The target is a Sel1 repeat family protein from Bacteroidaceae, or possibly one domain of it. The site of interest is a largely helical surface on which nonpolar side chains lie among charged and polar ones. The binder is a nanobody of 121 residues, numbered sequentially along its chain rather than by an antibody scheme. All structures and effects described here are model predictions, and none has been tested experimentally.

Target sequence: MADPQYQNQKAYEYGKALGLCGKGQAALVHGNYKEAFDAFEEAMKLENAEAMFFIGVCCELGMGVNVNHELAKECYSLGSQYGSINAKQAIERINQNGFWPATDQTRQNFRNALKMQIEIQGNAAMMNRNFNNSNQSNSTKDYGACPNCHGTGRCTMCAGRGEWKDNNGIYHDCSICHGGGQCPSCHGSGKLR

Starting nanobody: QVQLVESGGGLVQAGGSLRLSCAASGFTGYVWRMEWYRQAPGKEREGVAGIYSSGHGTRYADSVKGRFTISRDNAKNTVYLQMNSLKPEDTAVYYCNVHEWERITEPKSYWGQGTQVTVSA

Folding the sequences together gives this model.
């Protein structure tokens, strides 16, 4: 290692990229396509592989950008090279079945699937935690609840933990909440903004 | 101003080795991919090797796999092509090609002026 300050900078950028990608996903779920695309683009500049996948989806479905199938394939290919399983699967899908039609229905279907994926990850993280926190007092659910956290105020990506462990056993601050555990959309309030 | 400075070409006997360098500077956008191409007399330019900014994702033309190695020095923003077991068929002008973007929807690429590699029988 020729420069420890260079290595510390790369570690910081890795975490920032995770946070930007999570910001993009939250914006995408809320239908804020331009905001989502811009966040993914910034995360891609910091070499986040999932952001490359999401840029590909945006280009395939016309979310925040005009439909561009060649750019979508390039972004999927790059994401796959950087280790995105989702990007690899997108390439396989396109080779087998062609591109998804860029309609409101396909965009909504993708957003619904993304929302469910975020909720599944939050639930899985909760199941991996000690249930000692399961007795927290819950507010009465109302229809003004934040659609990202469903009224809990907790970051759905980490389920309020603030961190996650990669396949190599290394802990990282949650890219969505940056270690705070709060829902980034409502900032912990649990209410619709 | 974008500048690509290629070096390392020359005359070598078959079976020999050369190391090409391409130092890139003056970019205002994100340099995400650096590649080597070559063009033999009377032939079209063809890709030889590529590498992403992370140093991962190396790619090689089938004709050079196992003999050529692409690498990158991020601190110097320089890409290298180590060429071993050279054959007369490798004789060509070798070009550095660098890709950047400020917006992913508007990518740009830049070519070096090329460096001659001649492999004698």
């Amino acid at each position: 290692m020729a420069d420890p300050q260079y290595q510390n900078q790369k570690a910081y950028e890795y975490g920032k990229a995770l946070g930007l990608c999570g910001k993009g996903q939250a914006a995408l779920v809320h239908g804020n396509y331009k905001e989502a695309f811009d966040a993914f683009e910034e995360a891609m500049k910091l070499e986040n592989a999932e952001a490359m996948f999401f840029i590909g989806v945006c280009c395939e479905l016309g979310m925040g950008v005009n439909v561009n199938h060649e750019l979508a394939k390039e972004c999927y290919s790059l994401g796959s090279q950087y280790g995105s399983i989702n990007a690899k699967q997108a390439i396989e899908r396109i080779n087998q079945n062609g591109f998804w039609p860029a309609t409101d229905q396909t965009r909504q279907n993708f957003r619904n699937a993304l929302k469910m994926q975020i909720e599944i990850q939050g639930n899985a993280a909760m199941m991996n935690r000690n249930f000692n926190n399961s007795n927290q007092s819950n507010s009465t659910k109302d229809y003004g609840a934040c659609p990202n956290c469903h009224g809990t105020g907790r970051c759905t990506m980490c389920a309020g933990r603030g961190e996650w462990k990669d396949n190599n056993g290394i802990y990282h601050d949650c890219s969505i909440c940056h270690g705070g555990g709060q829902c980034p959309s409502c900032h912990g309030s649990g209410k619709l903004r | 101003q974008v500048q690509l400075v290629e070096s390392g070409g020359g005359l070598v006997q078959a079976g020999g080795s050369l190391r090409l360098s391409c130092a890139a500077s003056g970019f205002t956008g994100y340099v995400w991919r650096m590649e080597w191409y070559r063009q033999a007399p009377g032939k079209e330019r063809e890709g030889v090797a590529g590498i992403y900014s992370s140093g991962h994702g190396t790619r090689y033309a089938d004709s050079v796999k196992g003999r050529f190695t692409i690498s990158r020095d991020n601190a110097k923003n320089t890409v290298y092509l180590q060429m071993n077991s050279l054959k007369p068929e490798d004789t060509a002008v070798y070009y550095c090609n660098v890709h950047e973007w400020e917006r992913i929807t508007e990518p740009k690429s830049y070519w070096g002026q090329g460096t001659q590699v001649t492999v004698s029988a």

In the starting complex, the nanobody's CDR3 loop lies across target residues F37, E41, M44, K45 and L71. CDR2 meets the target around E47, L78, Q81 and Y82, while CDR1 reaches K45. Each mutant is made from the current lead, initially this starting design, and compared with it. Substitutions are always in the binder.

As a variant of the current lead, T to S at position 105 is predicted to be about an equally effective binder. This CDR3 threonine rests against target F37 and V65, whereas serine, lacking the methyl group, only grazes E41, V65 and L71. Elsewhere, binder W32 gains contact with target M44, and binder E102 loses a backbone hydrogen bond to target K45. The methyl contact appears dispensable, but removing it brings no advantage, and threonine stays.

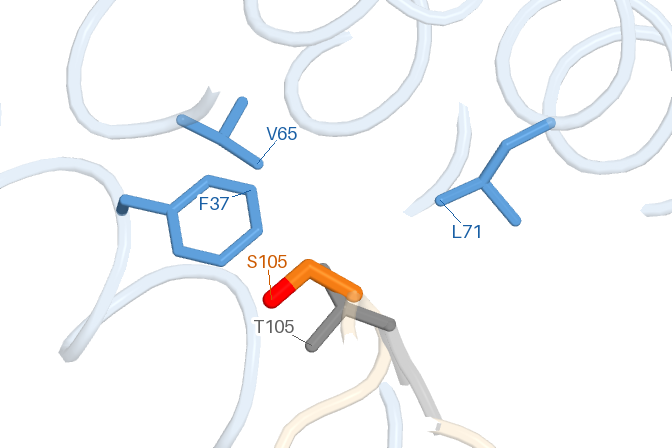
T to S at position 105 beside target F37, V65 and L71, with the old side chain in gray, the new one in orange and target residues in blue. The close-ups each come from a single predicted structure, whose polar contacts are dashed; only those that persist from model to model count as bonds in the text.

With Y to S at position 52 and I to L at position 104, predicted binding falls steeply. In the lead, Y52 of CDR2 lies against target L78 and Q81. I104 of CDR3 nestles among target F37, E41, M44 and L71, its backbone hydrogen-bonded to E41. The mutant cannot be placed reliably on the target. Serine removes a ring and leucine moves a branch point, so either could spoil the fit.

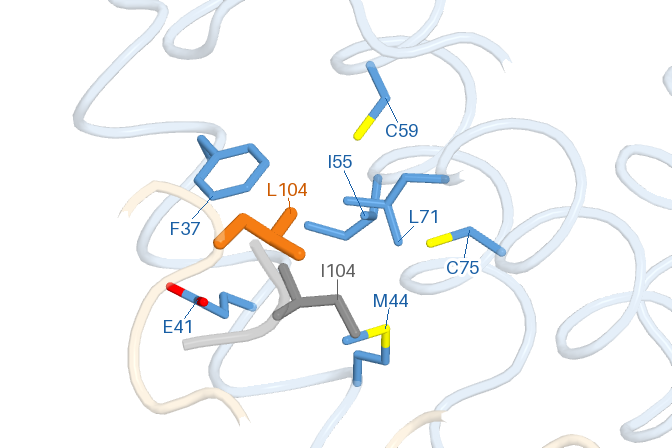
I to L at position 104 among target F37, E41, M44, I55 and L71.

With Y to W at position 30, W to N at position 101 and I to E at position 104, the nanobody is expected to bind far less tightly. Y30 of CDR1 normally leans on target K45, and W101 of CDR3 covers target E41, M44 and K45. No dependable binding geometry emerges for the mutant. Losing the broad ring at 101 and putting a carboxylate into a mostly nonpolar pocket beside target E41 are both plausible causes, but the three effects cannot be separated.

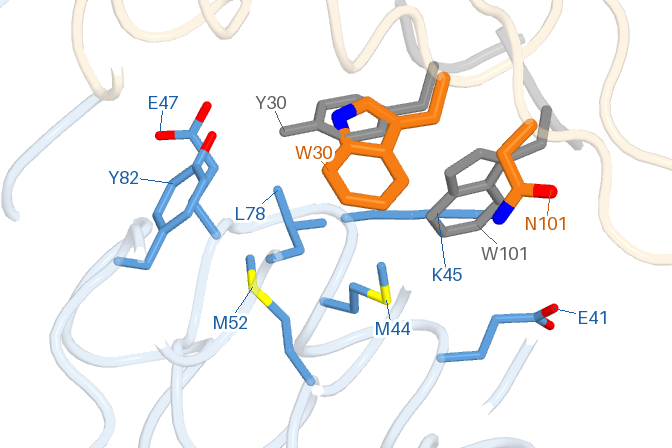
Y to W at position 30 and W to N at position 101, laid onto the lead's pose near target E41, M44, K45 and E47.

By the model's reckoning, the variant with Y to D at position 30 is a much weaker binder than the current lead, and its position on the target is uncertain. Aspartate might seem a natural partner for target K45, but lysine also offers a hydrocarbon stem against which a ring can lie. This single substitution suggests that the tyrosine's packing is worth more than a possible charge pair.

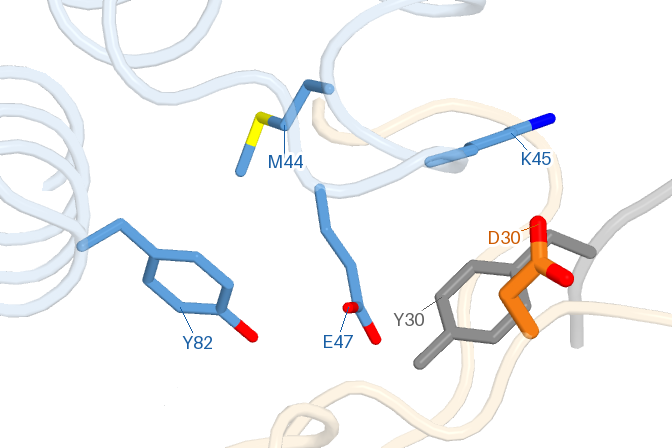
Y to D at position 30 near target M44, K45, E47 and Y82.

Owing to the combination of Y to N at position 30, R to N at position 103 and I to V at position 104, the modelled complex weakens greatly. R103 of CDR3 forms salt bridges with target D38 and E41, although it also lies near the like charge of target K34. Neutral asparagine cannot reproduce those bridges, and the other substitutions remove the ring at 30 and shorten the side chain at 104. The mutant has no well-defined pose, and no one substitution can be blamed.

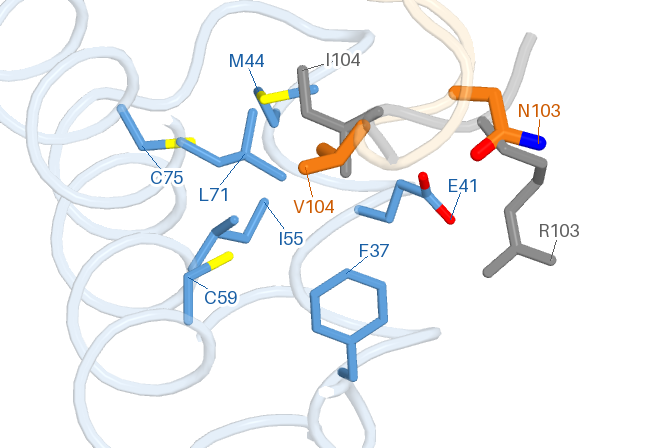
I to V at position 104 and R to N at position 103, with target F37, E41, M44 and L71.

As a variant of the current lead, Y to G at position 52 is predicted to be a weaker binder. Glycine leaves no side chain to meet target L78 and Q81, and the model no longer docks the nanobody with confidence. Lost contact and a looser CDR2 backbone could each contribute.

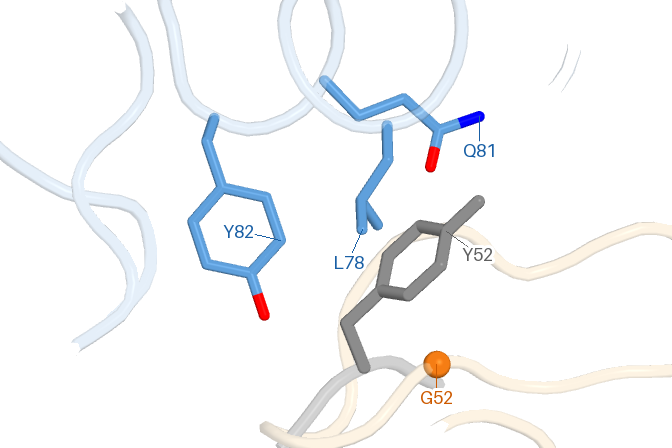
Y to G at position 52 facing target L78, Q81 and Y82.

With S to N at position 53 and E to V at position 102, predicted binding stays about where it is. S53 of CDR2 hydrogen-bonds to target E47 and Y82, and asparagine keeps only the bond to E47. In CDR3, the backbone bond from E102 to target K45 gives way to a glancing contact of valine with E41 and K45. The interface seems to tolerate these losses, but the pair is not retained.

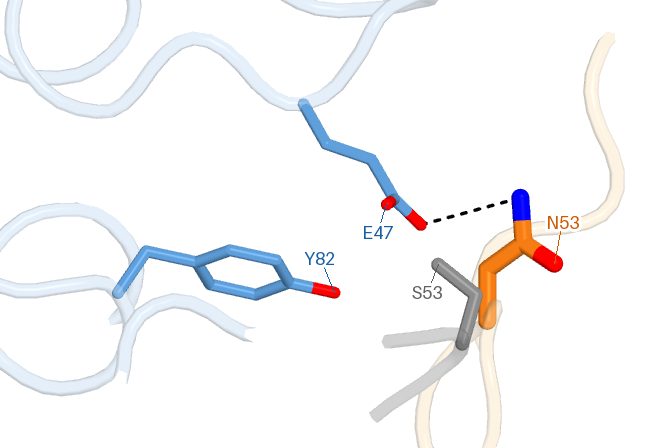
S to N at position 53 beside target E47 and Y82.

With S to D at position 53 and E to L at position 102, the nanobody is expected to bind much less tightly, and no credible pose is found. Aspartate resembles the tolerated asparagine in size, but would bring a negative charge up to target E47, where serine makes a hydrogen bond. Repulsion is a reasonable inference, though the leucine may share responsibility.

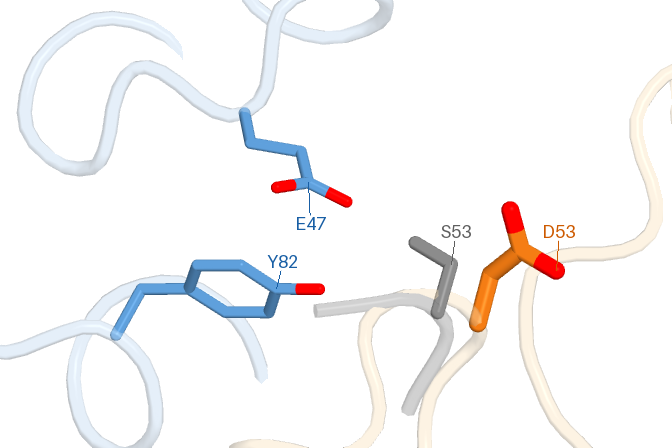
S to D at position 53 beside target E47 and Y82.

By the model's reckoning, the variant with Y to E at position 52 is roughly as good a binder as the current lead. Glutamate only brushes target L78 and Q81, so the tyrosine's close packing is evidently not essential here. A side chain of some length may suffice, given the poorer results with glycine and the serine-containing mutant, but the contacts do not settle this. Tyrosine remains.

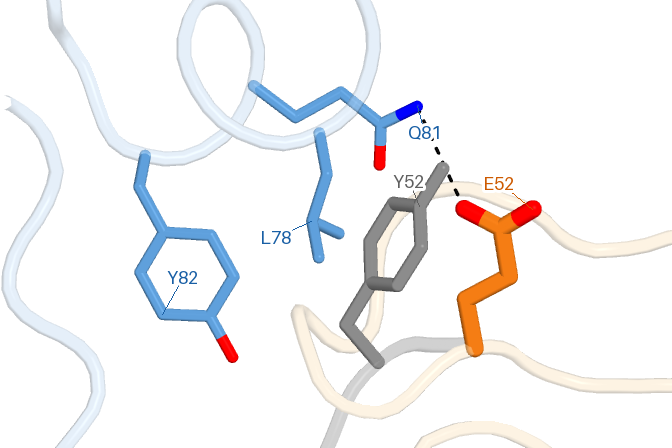
Y to E at position 52 facing target L78, Q81 and Y82.

Owing to S to G at position 54, the modelled complex strengthens. This CDR2 serine touches and hydrogen-bonds to target Y82, whereas glycine makes a backbone hydrogen bond to target E47. Binder W32 now meets target M44, and binder Y52 both contacts and hydrogen-bonds to target E74, although the bond from binder E102 to target K45 is lost. Glycine's conformational freedom may let the loop and its neighbors settle more favorably. This mutant becomes the current lead.

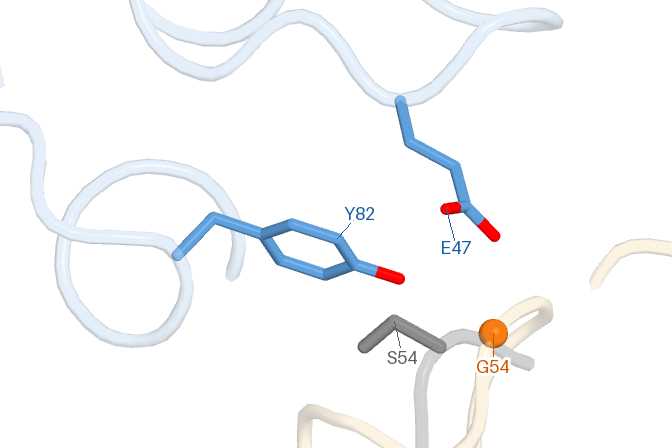
S to G at position 54 near target E47 and Y82.

As a variant of the current lead, the mutant with G to N at position 29, S to N at position 53 and H to V at position 99 is predicted to be a stronger binder. Positions 29 in CDR1 and 99 in CDR3 make no persistent target contact before or after, and position 53 keeps the backbone hydrogen bond to target Y82 that it has in the lead. Binder W32 gains a hydrogen bond to target E74, while binder G57 loses a backbone bond to target Q81. The benefit may come indirectly through loop shape and cannot be assigned to one substitution. All three are carried forward.

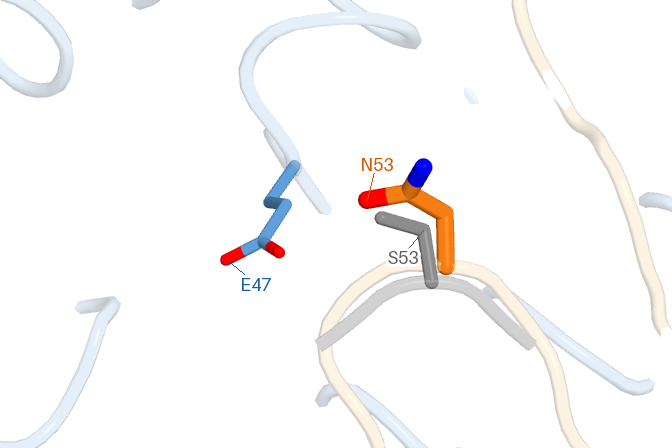
S to N at position 53 near target E47, with the old binder laid onto the new pose.

With Y to L at position 30 and N to T at position 53, predicted binding drops sharply. Leucine still lies against target K45. Threonine keeps the backbone bond to target Y82 and adds contact with E47, and binder E102 regains its bond to K45. The losses lie elsewhere: binder W32 and Y52 both give up their hydrogen bonds to target E74, and W32 parts from target L78. This suggests that the pair unsettles neighboring aromatic residues even while its own contacts survive.

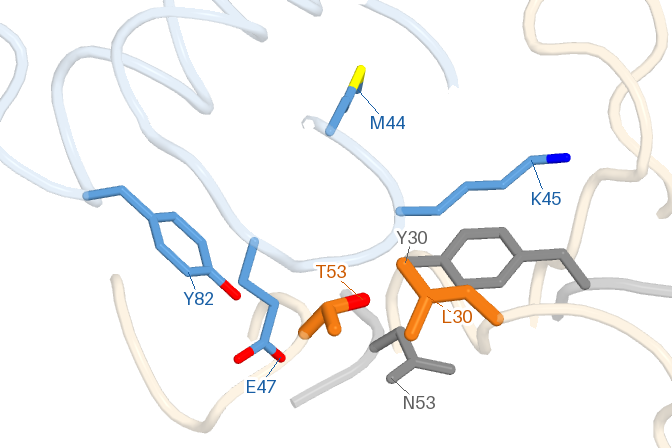
N to T at position 53 and Y to L at position 30, with target M44, K45, E47 and Y82.

With N to G at position 29, G to S at position 54 and V to P at position 99, the nanobody is expected to bind far less tightly, with no trustworthy pose. In the lead, positions 29 and 99 lack lasting target contacts, and G54 now only skims target E47 and Y82, so direct contacts explain little. Two substitutions restore starting residues, including the serine whose removal helped earlier, and proline may distort the base of CDR3.

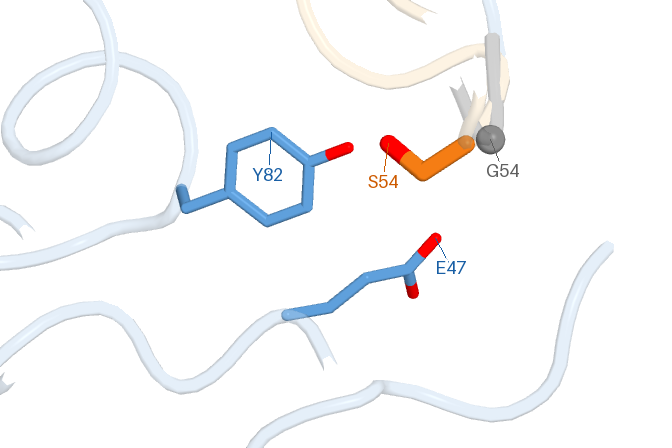
G to S at position 54, laid onto the lead's pose near target E47 and Y82.

By the model's reckoning, the variant with Y to L at position 30 and G to P at position 54 is a much weaker binder than the current lead, and its placement is unresolved. It removes the ring from target K45 and puts a rigid residue into the flexible CDR2 turn beside target E47 and Y82. Either could be costly, and leucine at 30 has already appeared in a poorly performing mutant.

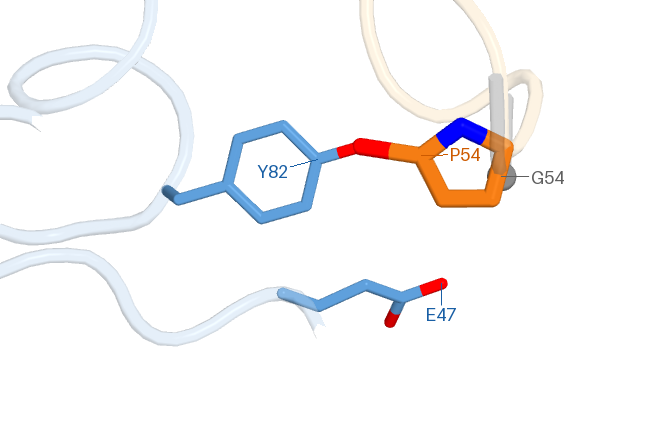
G to P at position 54 near target E47 and Y82.

Owing to I to V at position 51 together with E to D at position 106, the modelled complex strengthens. Each substitution shortens a side chain by one carbon, in CDR2 and CDR3 respectively, and neither position touches the target consistently before or after. Binder W101 recovers the contact with target M44 seen in the starting design. A small adjustment of the loops is a possible explanation, but the contacts do not show which substitution matters. The pair enters the current lead.

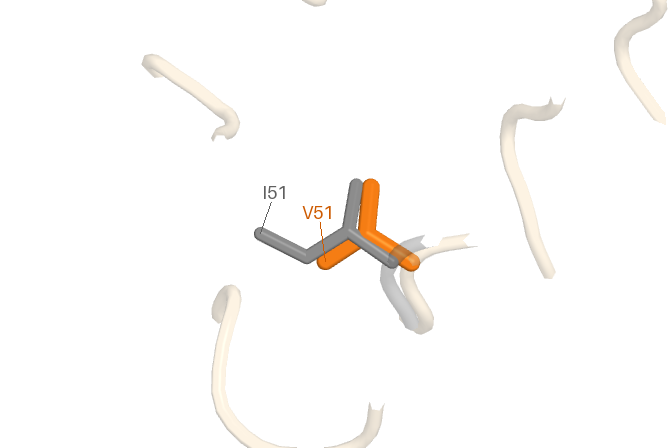
I to V at position 51, with no target residue close enough to be drawn.

As a variant of the current lead, I to Y at position 104 is predicted to be a far weaker binder, and no convincing complex forms. Isoleucine fits among target F37, E41, M44 and L71, where tyrosine would need room for a large ring and a hydroxyl group. The pocket appears selective for shape, which is consistent with the poor results of the combinations containing leucine, valine or glutamate here. Isoleucine stays.

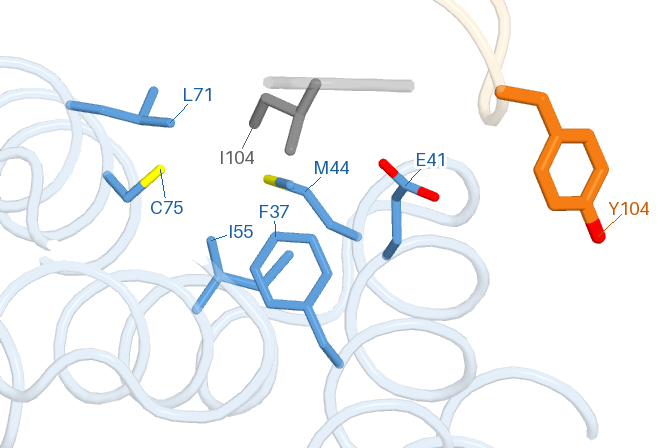
I to Y at position 104, laid onto the lead's pose among target F37, E41, M44, I55, L71 and C75.

The best design overall is the lead obtained with the substitutions at 51 and 106. It differs from the start by G to N at position 29, I to V at 51, S to N at 53, S to G at 54, H to V at 99 and E to D at 106. It is predicted to bind far better than the starting nanobody, through a confidently modelled interface.

Final nanobody: QVQLVESGGGLVQAGGSLRLSCAASGFTNYVWRMEWYRQAPGKEREGVAGVYNGGHGTRYADSVKGRFTISRDNAKNTVYLQMNSLKPEDTAVYYCNVVEWERITDPKSYWGQGTQVTVSA

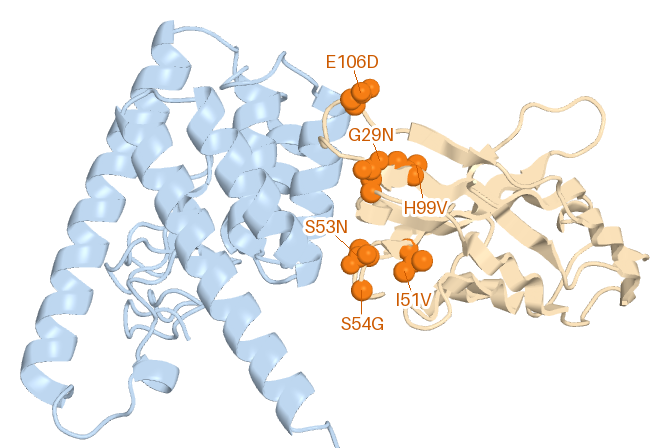
The whole final complex, with the target in pale blue, the binder in pale orange and side chains that differ from the start as orange spheres.

For this target, the predictions favor a compact, branched isoleucine at binder position 104, set among target F37, M44 and L71 with its backbone bonded to E41. They also favor tyrosine at 30 against target K45. Tryptophan at 101 covers target E41, M44 and K45, and arginine at 103 pairs with target D38 and E41, though these two were changed only in combinations. At target E74 and L78, the best design presents the aromatic hydrogen-bonding side chains of W32 and Y52, while binder R33 forms a salt bridge with E74. Along target Q81 and Y82, it uses backbone bonds from T58 and N53 and packing by H56, with glycine preferred at 54.

Positions 102 and 105 allow some latitude, and conservative changes away from the contact surface can help. The predictions argue against reshaping the side chain at 104, replacing the tyrosine at 30 or stripping position 52 to glycine. On the less direct evidence of combined substitutions, they also discourage a negative charge at 53 beside target E47 and proline at 54 or 99.